# Side-chain replacements in a minibinder against a Xanthomonas DUF2059 protein

The binder covered a broad, largely helical surface of a DUF2059 domain-containing protein from Xanthomonas, where aliphatic and aromatic side chains lay among polar residues and loops. The binder itself had 67 residues and two helices. All structures and binding effects described here were predicted by computation, not measured in a laboratory.

Target sequence: MNLRQLTLAILLACSGAATASDVSDAQASQLFQILGLKEAVSIYAKDSVASAPLFQKLGSDQKGCIAGLVGETIARNTVAQLKTLFQDDDKAERWIQFSKTAAGQRYMQYVAAAAKAVFLSRPVPDRAELLLGMSPAQAAQTQEFIASPAGMVFRAAPPLTPPAMTEAQQAALGDELVNRCRLSESDFS

Starting binder sequence: MSKKKFKKKVLKEIKEFLEEKYDKLYEKIEEISKKEKKKNKSSSSFFAFLFYILMMYKNGIKFFLGI

Folding the sequences together gives this model.
């Protein structure tokens, strides 16, 4: 090995020093779906718009557009918070891989069902029913994962105080609502 | 009414309507938190993760409401 090859090997080794990569947008969006939050946000936004006296005279396309924009706004903030919760790409990926196991599918189905129940004001499934649906091996696998560094991300999570929507963000949302959903003053007589 | 005033009115009324829905969601999350804390004084990892996920969603709604 000549001096030039040794220099390149040292530089590659130094540049190869591991640093945790950020959670990707794709990983956060996938976890948002796996956790049942994508479905829950959609249902919440649709139900809220459908039951609003303000919107009773709107067409179904207008209501769907409003519900879509409301849901998108809530989803974007929630996805951003998931990127912080899961810390790095390795921990986010371990959650995604856990969700693909038989034990993980049972656990994530419970989480998703519980989230949906909260948004629909229905009884949250009892945690005991989850355990009855798991074999002892699956319960042990789940306990082992939850106790792992990836499983315990919620313990290191930052405070749950997201920033408020700025006046510029509110103005932009108002513009998008009126223009994209084709709202007019006569719709709100 | 000016177009600018109309846009602000529409957004304001949507946010006021959703605020009522948010209050009910918040009460539900708090009820679940108290019930789980009573059952198990040390947080169960199963429920602690779920509770944190629900609180993350709550904050997304607070962001939309501007609070």
């Amino acid at each position: 090995m000549n001096l030039r090859q040794l220099t390149l090997a040292i530089l590659l080794a130094c540049s190869g020093a591991a640093t945790a990569s950020d959670v990707s947008d794709a990983q956060a969006s996938q976890l948002f779906q796996i956790l049942g939050l994508k479905e829950a946000v959609s249902i919440y936004a649709k139900d809220s718009v459908a039951s609003a006296p303000l919107f009773q005279k709107l067409g179904s396309d207008q209501k769907g557009c409003i519900a879509g924009l409301v849901g998108e706004t809530i989803a974007r903030n929630t996805v951003a918070q998931l990127k912080t919760l899961f810390q790095d790409d390795d921990k986010a990926e371990r959650w995604i891989q856990f969700s693909k196991t038989a034990a993980g599918q049972r656990y994530m189905q419970y989480v998703a069902a519980a989230a949906k129940a909260v948004f629909l004001s229905r009884p949250v499934p009892d945690r005991a029913e989850l355990l009855l649906g798991m074999s002892p091996a699956q319960a042990a696998q789940t306990q082992e994962f939850i106790a792992s560094p990836a499983g315990m991300v919620f313990r290191a999570a930052p405070p749950l105080t997201p920033p408020a929507m700025t006046e510029a963000q509110q103005a932009a949302l108002g513009d998008e609502l009126v223009n994209r959903c084709r709202l007019s003053e006569s719709d709100f007589s | 009414m000016s177009k600018k005033k109309f846009k602000k009115k529409v957004l304001k009324e949507i946010k006021e309507f959703l605020e009522e829905k948010y209050d009910k969601l918040y009460e539900k999350i708090e009820e679940i938190s108290k019930k789980e804390k009573k059952k198990n004084k040390s947080s169960s990892s199963f429920f602690a993760f779920l509770f944190y996920i629900l609180m993350m969603y709550k904050n997304g709604i607070k962001f939309f409401l501007g609070i």

Each mutant was made from, and compared with, the best design up to that point, termed the parent sequence. Replacements always refer to the binder.

## 1. K7Y/G60S/F64S

Following K7Y/G60S/F64S, the target was predicted to be bound less well than by the parent sequence. In the first helix, Y7 gave up the lysine's salt bridge to target D175. In the second, S60 added hydrogen bonds to target T78 and Q81, while S64 hydrogen-bonded to target N77 but lost the ring's packing on V70 and L173. The mutant was discarded.

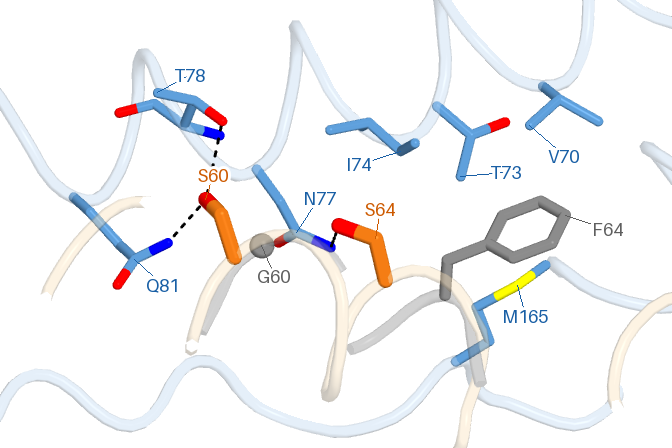
F64S and G60S near target V70, N77, T78 and Q81, with old side chains gray, new ones orange and target residues blue. These views use one predicted model apiece and draw its polar contacts as dashes; the text follows the consensus of the predictions, so the two can differ.

## 2. L18S/F49L/G60N

Predicted affinity fell with L18S/F49L/G60N, which was not retained. S18, in the first helix, exchanged packing on target V70 for a hydrogen bond to Y44. In the second helix, L49 stayed in a hydrophobic pocket but no longer reached target F86, and N60 hydrogen-bonded to target T78 and Q81. The added polar contacts may not have repaid the lost hydrophobic ones.

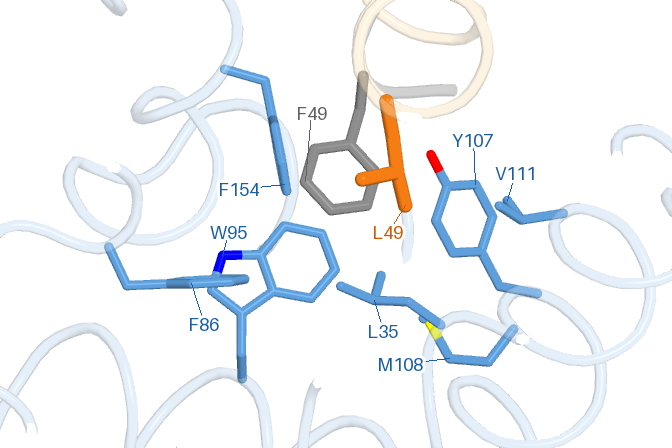
F49L among target L35, F86, W95, Y107 and F154.

## 3. K7Y/V10I/F63S

Introducing K7Y/V10I/F63S lowered predicted binding, and the parent sequence stood. The salt bridge to target D175 was again lost, and I10 kept target F188 but not V178. Late in the second helix, S63 hydrogen-bonded to target N77, whereas phenylalanine had spanned target T73 and P163 to M165. The decline could not be assigned to one replacement.

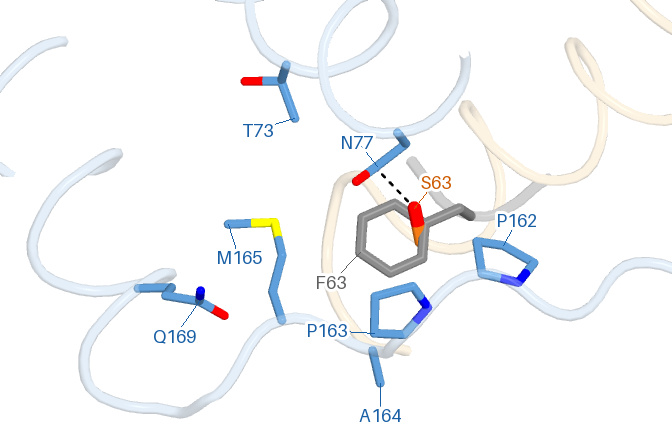
F63S beside target T73, N77 and P162 to M165.

## 4. K28L/Y57W/G66Q

K28L/Y57W/G66Q made the binder a weaker predicted partner and was dropped. L28, in the first helix, still touched target V118, and Q66 in the tail only grazed the surface. W57, in the second helix, kept target V41, I74 and F119 and added Y44. These contacts did not explain the result, although the larger ring may have fitted less comfortably.

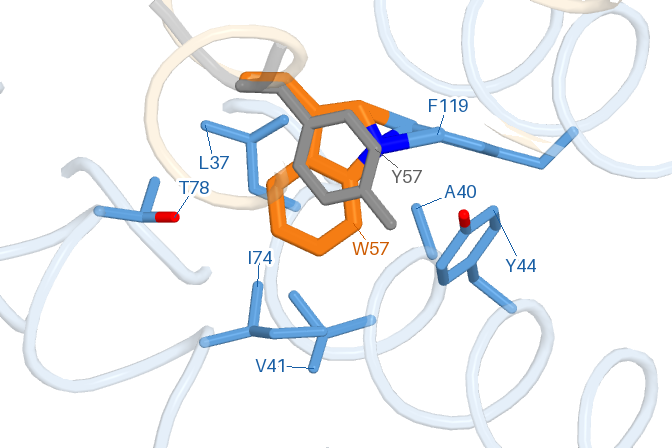
Y57W among target V41, Y44, I74 and F119.

## 5. S45G/F46L/F63K

Once S45G/F46L/F63K was made, the modelled interaction was undermined, so the parent sequence remained. At the start of the second helix, G45 largely lost target I146, and L46 kept target Y107 but not L130, L131, T142 or Q143. K63 withdrew from target T73, A164 and M165. Packing was thus lost without new polar bonds, and glycine may also have destabilized the helix.

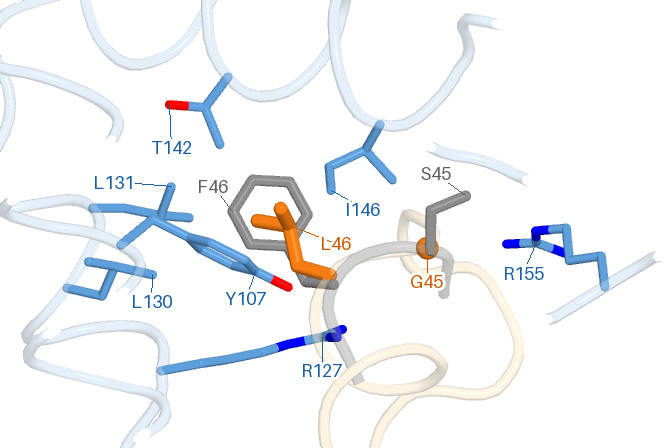
F46L and S45G near target Y107, L130, L131 and I146.

## 6. F17E/F46E/G60S

Following F17E/F46E/G60S, the target was predicted to be bound better, and this mutant became the parent sequence. E17, in the first helix, kept target A52 but lost S48. E46 retained only target Y107, so the phenylalanine's wider packing appeared dispensable. Where glycine had made little contact, S60 hydrogen-bonded to target N77, T78 and Q81. A small hydroxyl plausibly suited this polar patch, though G60S had also occurred in unsuccessful mutant 1.

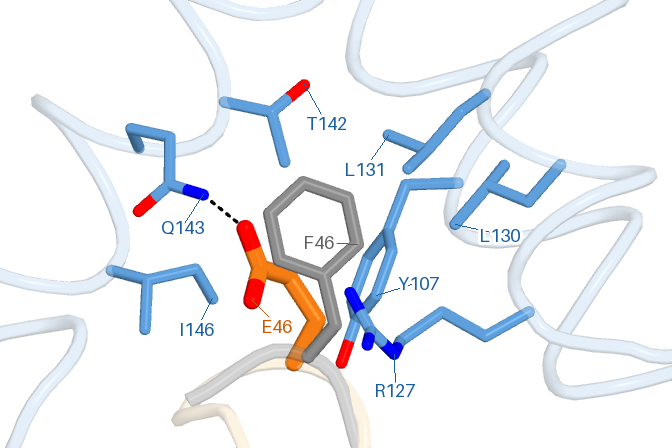
F46E near target Y107, R127, L130 and L131.

## 7. Y57F/F63S/G66P

Predicted affinity rose with Y57F/F63S/G66P, and all three replacements were carried forward. F57 lost the tyrosine's hydrogen bonds to the backbone of target A40 and V41, but added packing on Y44 and I74 in this mostly hydrophobic pocket. S63 hydrogen-bonded to target N77 and still touched M165, while P66 made no lasting contact. Given mutant 3, the value of F63S may have depended on the surrounding sequence.

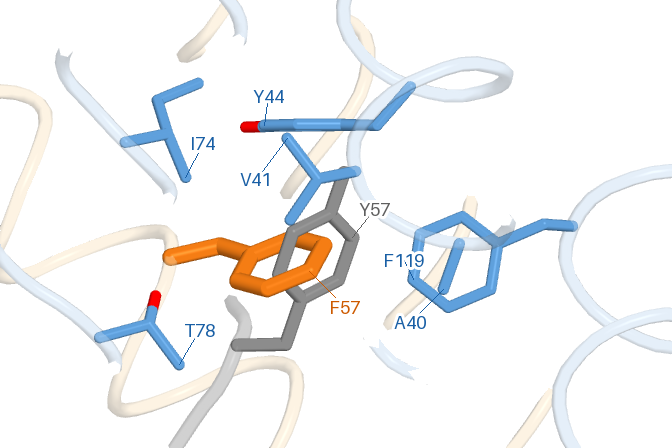
Y57F among target A40, V41, Y44, I74 and F119, with the old binder superposed on the new pose.

## 8. V10I/Y52V/L65F

Introducing V10I/Y52V/L65F left predicted binding about the same, and the parent sequence was kept. I10 added target F188 to F55 and L183. In the second helix, V52 held target L85 and F154 but lost L160 and both packing and hydrogen bonding with A157. F65, in the tail, lost a backbone hydrogen bond to target Q170. The gains and losses may have cancelled.

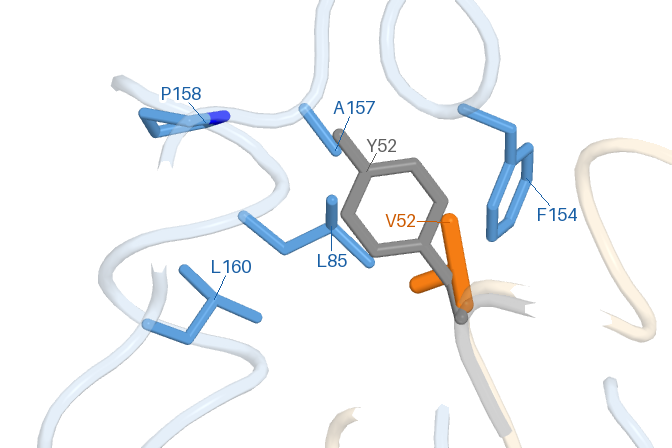
Y52V beside target L85, F154, A157 and L160.

## 9. K7Y/S45P/I61T

K7Y/S45P/I61T made no appreciable difference to computed binding and was not adopted. Y7 replaced the salt bridge to target D175 with a hydrogen bond, suggesting that the charge was not essential. P45 traded a hydrogen bond to target R155 for packing on I146. T61, like the isoleucine before it, scarcely reached target Y44.

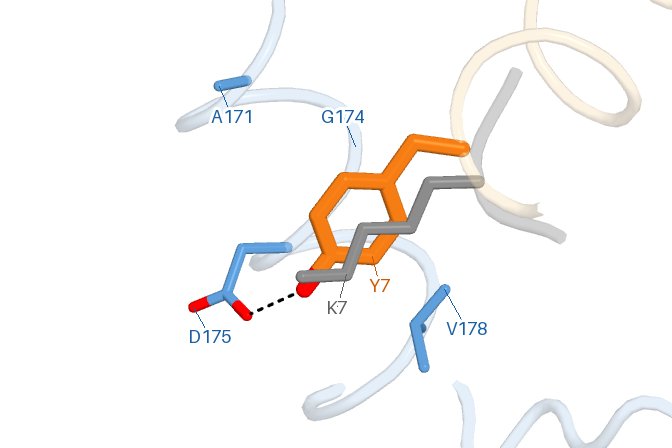
K7Y beside target G174, D175 and V178.

## 10. V10I/K28Y/I29L

Once V10I/K28Y/I29L was made, the modelled interaction was strengthened, giving a new parent sequence. I10 touched target F55 and L183 as valine had, and L29 loosened its contact with target V118. Whereas K28 had made no stable contact, Y28 lay against target loop residues S121 and R122 and hydrogen-bonded to the R122 backbone. This new anchor was a plausible, though not isolated, source of the gain.

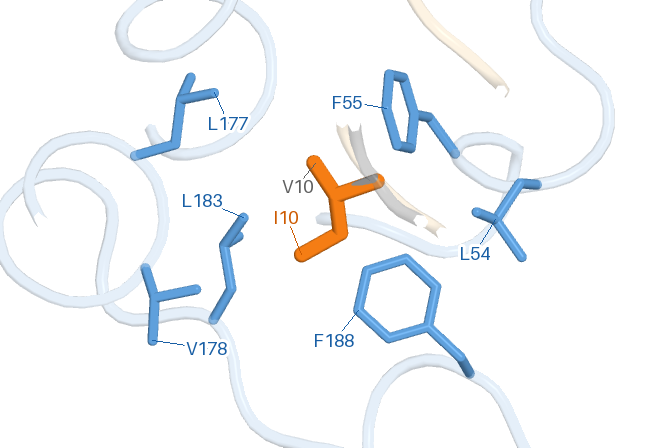
V10I near target F55, L183 and F188.

## 11. K9M/L25I/F64S

Following K9M/L25I/F64S, the target was predicted to be bound about as well as by the parent sequence, which was retained. In the first helix, M9 added target F188 and I25 added target V118. S64 gave up firm packing on target V70, T73 and L173. Either the new hydrophobic contacts compensated or the ring was dispensable in this background.

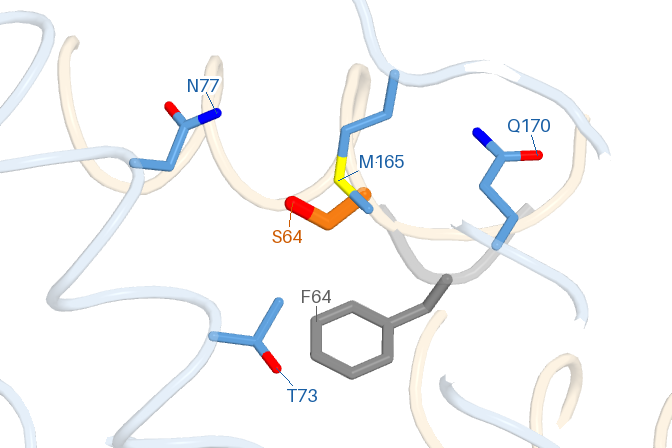
F64S near target T73, N77, M165 and Q170, with the old binder superposed on the new pose.

## 12. M1D/E13Q/L18I

Predicted affinity dropped with M1D/E13Q/L18I, and the mutant was set aside. Terminal D1 made no lasting contact, and Q13 preserved the glutamate's contacts with target A52, L54 and F55. I18 kept target Y44 but lost S48, V70 and I74. Together with mutant 2, this suggested that leucine's reach and shape mattered, since isoleucine branches closer to the backbone.

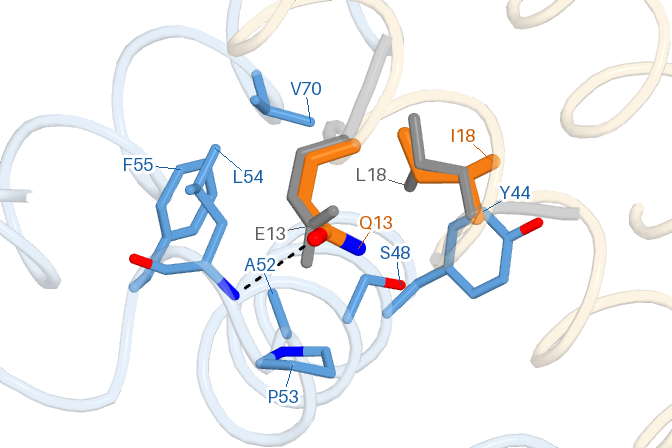
E13Q and L18I near target Y44, S48, L54, F55 and V70.

## 13. K7Y/Y22H/K37E

Introducing K7Y/Y22H/K37E left predicted binding essentially intact, and the parent sequence stayed. Y7 lost target D175 and rested on A171 and G174, again suggesting that the salt bridge was expendable. Further along the first helix, H22 packed on target Y44, which tyrosine had only brushed. Position 37 made no stable contact with either charge.

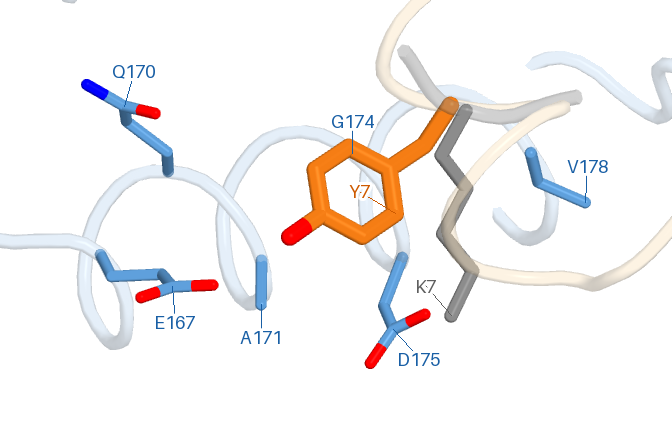
K7Y near target A171, G174 and D175.

## 14. M1A/Y28Q/N59Q

With M1A/Y28Q/N59Q, the binder was predicted to bind much as before, and nothing was carried forward. A1 had no lasting contact. Q28 lost target R122 but hydrogen-bonded to S121, so a ring was apparently not required at this loop. In the second helix, Q59 packed on target L160, giving up the asparagine's hydrogen bonds to Q81 and the L160 backbone.

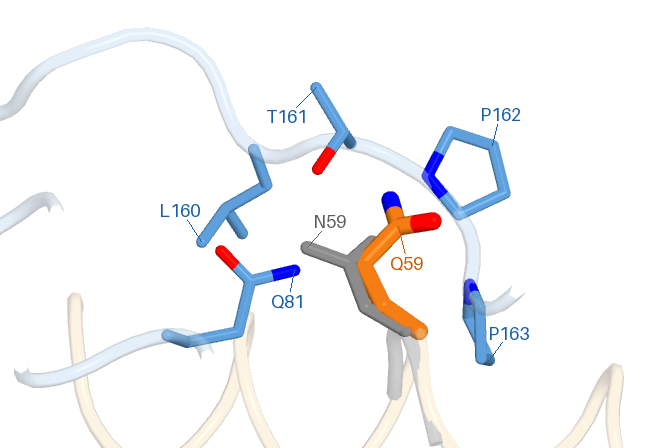
N59Q between target Q81 and L160 to P163.

## 15. E46V/I53V/M55K

Once E46V/I53V/M55K was made, the modelled interaction was roughly preserved, and the parent sequence was kept. V46 packed on target Y107 and Y110 but lost the hydrogen bond to Y107 and the salt bridge that E46 had by then formed with target R127. Binder E36 paired with R127 instead, perhaps compensating. V53 still touched target L37 and F119, and K55 still touched target L160.

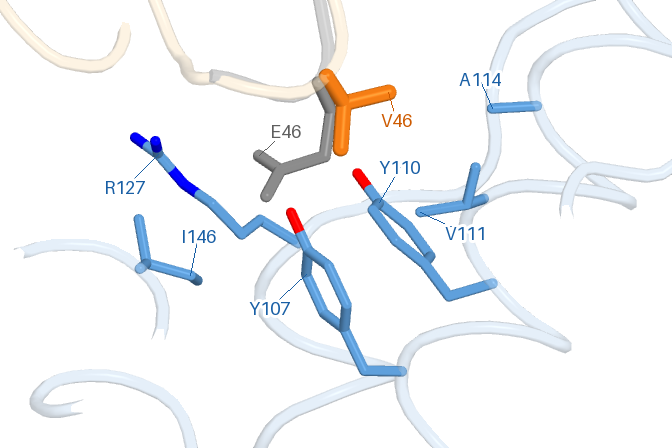
E46V near target Y107, Y110 and R127.

## 16. E17R/F57Y/F64Y

Following E17R/F57Y/F64Y, the target was predicted to be bound about equally well, and the mutant was not taken up. R17 exchanged a hydrogen bond to target S51 for packing on P53, and Y64 exchanged target V70 for M165. Y57 kept the phenylalanine's contacts and hydrogen-bonded to the backbone of target L37 and V41. Removing this hydroxyl was therefore unlikely to explain mutant 7 by itself.

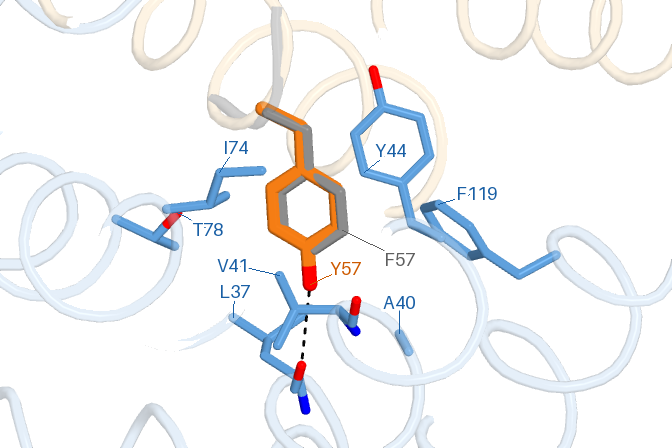
F57Y among target L37, V41, Y44, I74 and F119.

## 17. K7R/K39M/F64Y

Predicted affinity stayed about level with K7R/K39M/F64Y, leaving the parent sequence in place. R7 conserved the salt bridge to target D175, while M39, late in the first helix, lost one to target D126. Y64 kept target T73 and L173 and hydrogen-bonded to the V70 backbone instead of packing on that residue.

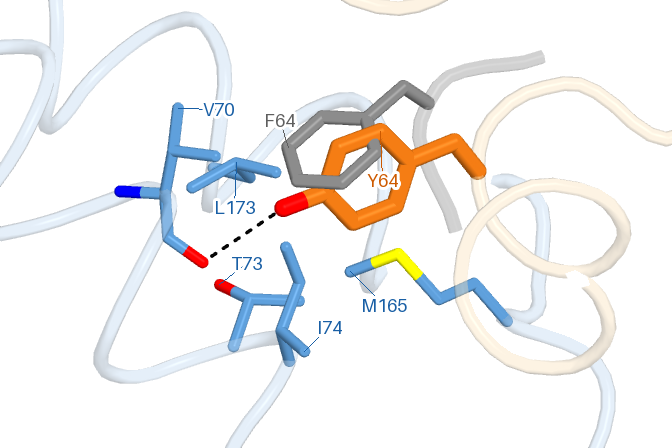
F64Y near target V70, T73 and L173.

## What the predictions favored

The best design was mutant 10, carrying V10I/F17E/K28Y/I29L/F46E/Y57F/G60S/F63S/G66P. It was predicted to bind far better than the starting sequence, with a confidently modelled interface.

Final binder sequence: MSKKKFKKKILKEIKEELEEKYDKLYEYLEEISKKEKKKNKSSSSEFAFLFYILMMFKNSIKSFLPI

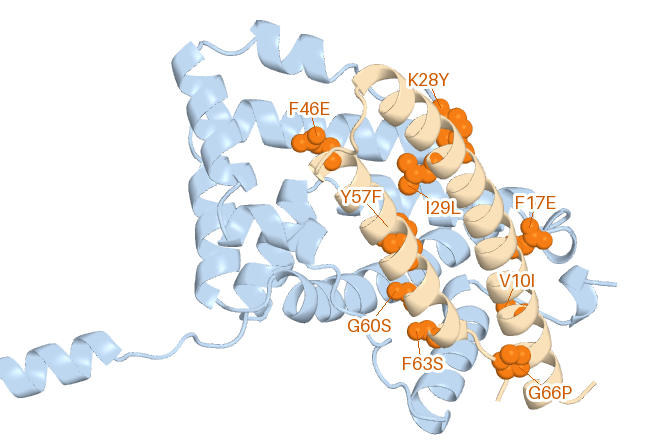
The final complex, with the target pale blue, the binder pale orange and side chains differing from the start as orange spheres.

The predictions favored hydrophobic side chains along both helices, though replacements were always grouped and single-position preferences remained inferences. In the first helix, binder F6, I10 and I14 covered the patch around target F55, L177 and L183, and L18 reached target Y44, V70 and I74. In the second, binder F49, L50, Y52, I53 and M56 packed against target L35, L37, L85, V118 and F154. Position 57 suited phenylalanine or tyrosine between target V41, Y44 and F119.

Polar groups were favored around this core: serines at binder positions 60 and 63 facing target Q81 and N77, tyrosine or glutamine at 28 against the target S121 loop, and glutamate at 46 near target Y107 and R127, where valine was also tolerated. Individual salt bridges appeared replaceable. The replacements to avoid, seen only in mutants with weaker predicted binding, were chiefly serine or isoleucine at 18, leucine at 49, tryptophan at 57, and the combination S45G/F46L/F63K.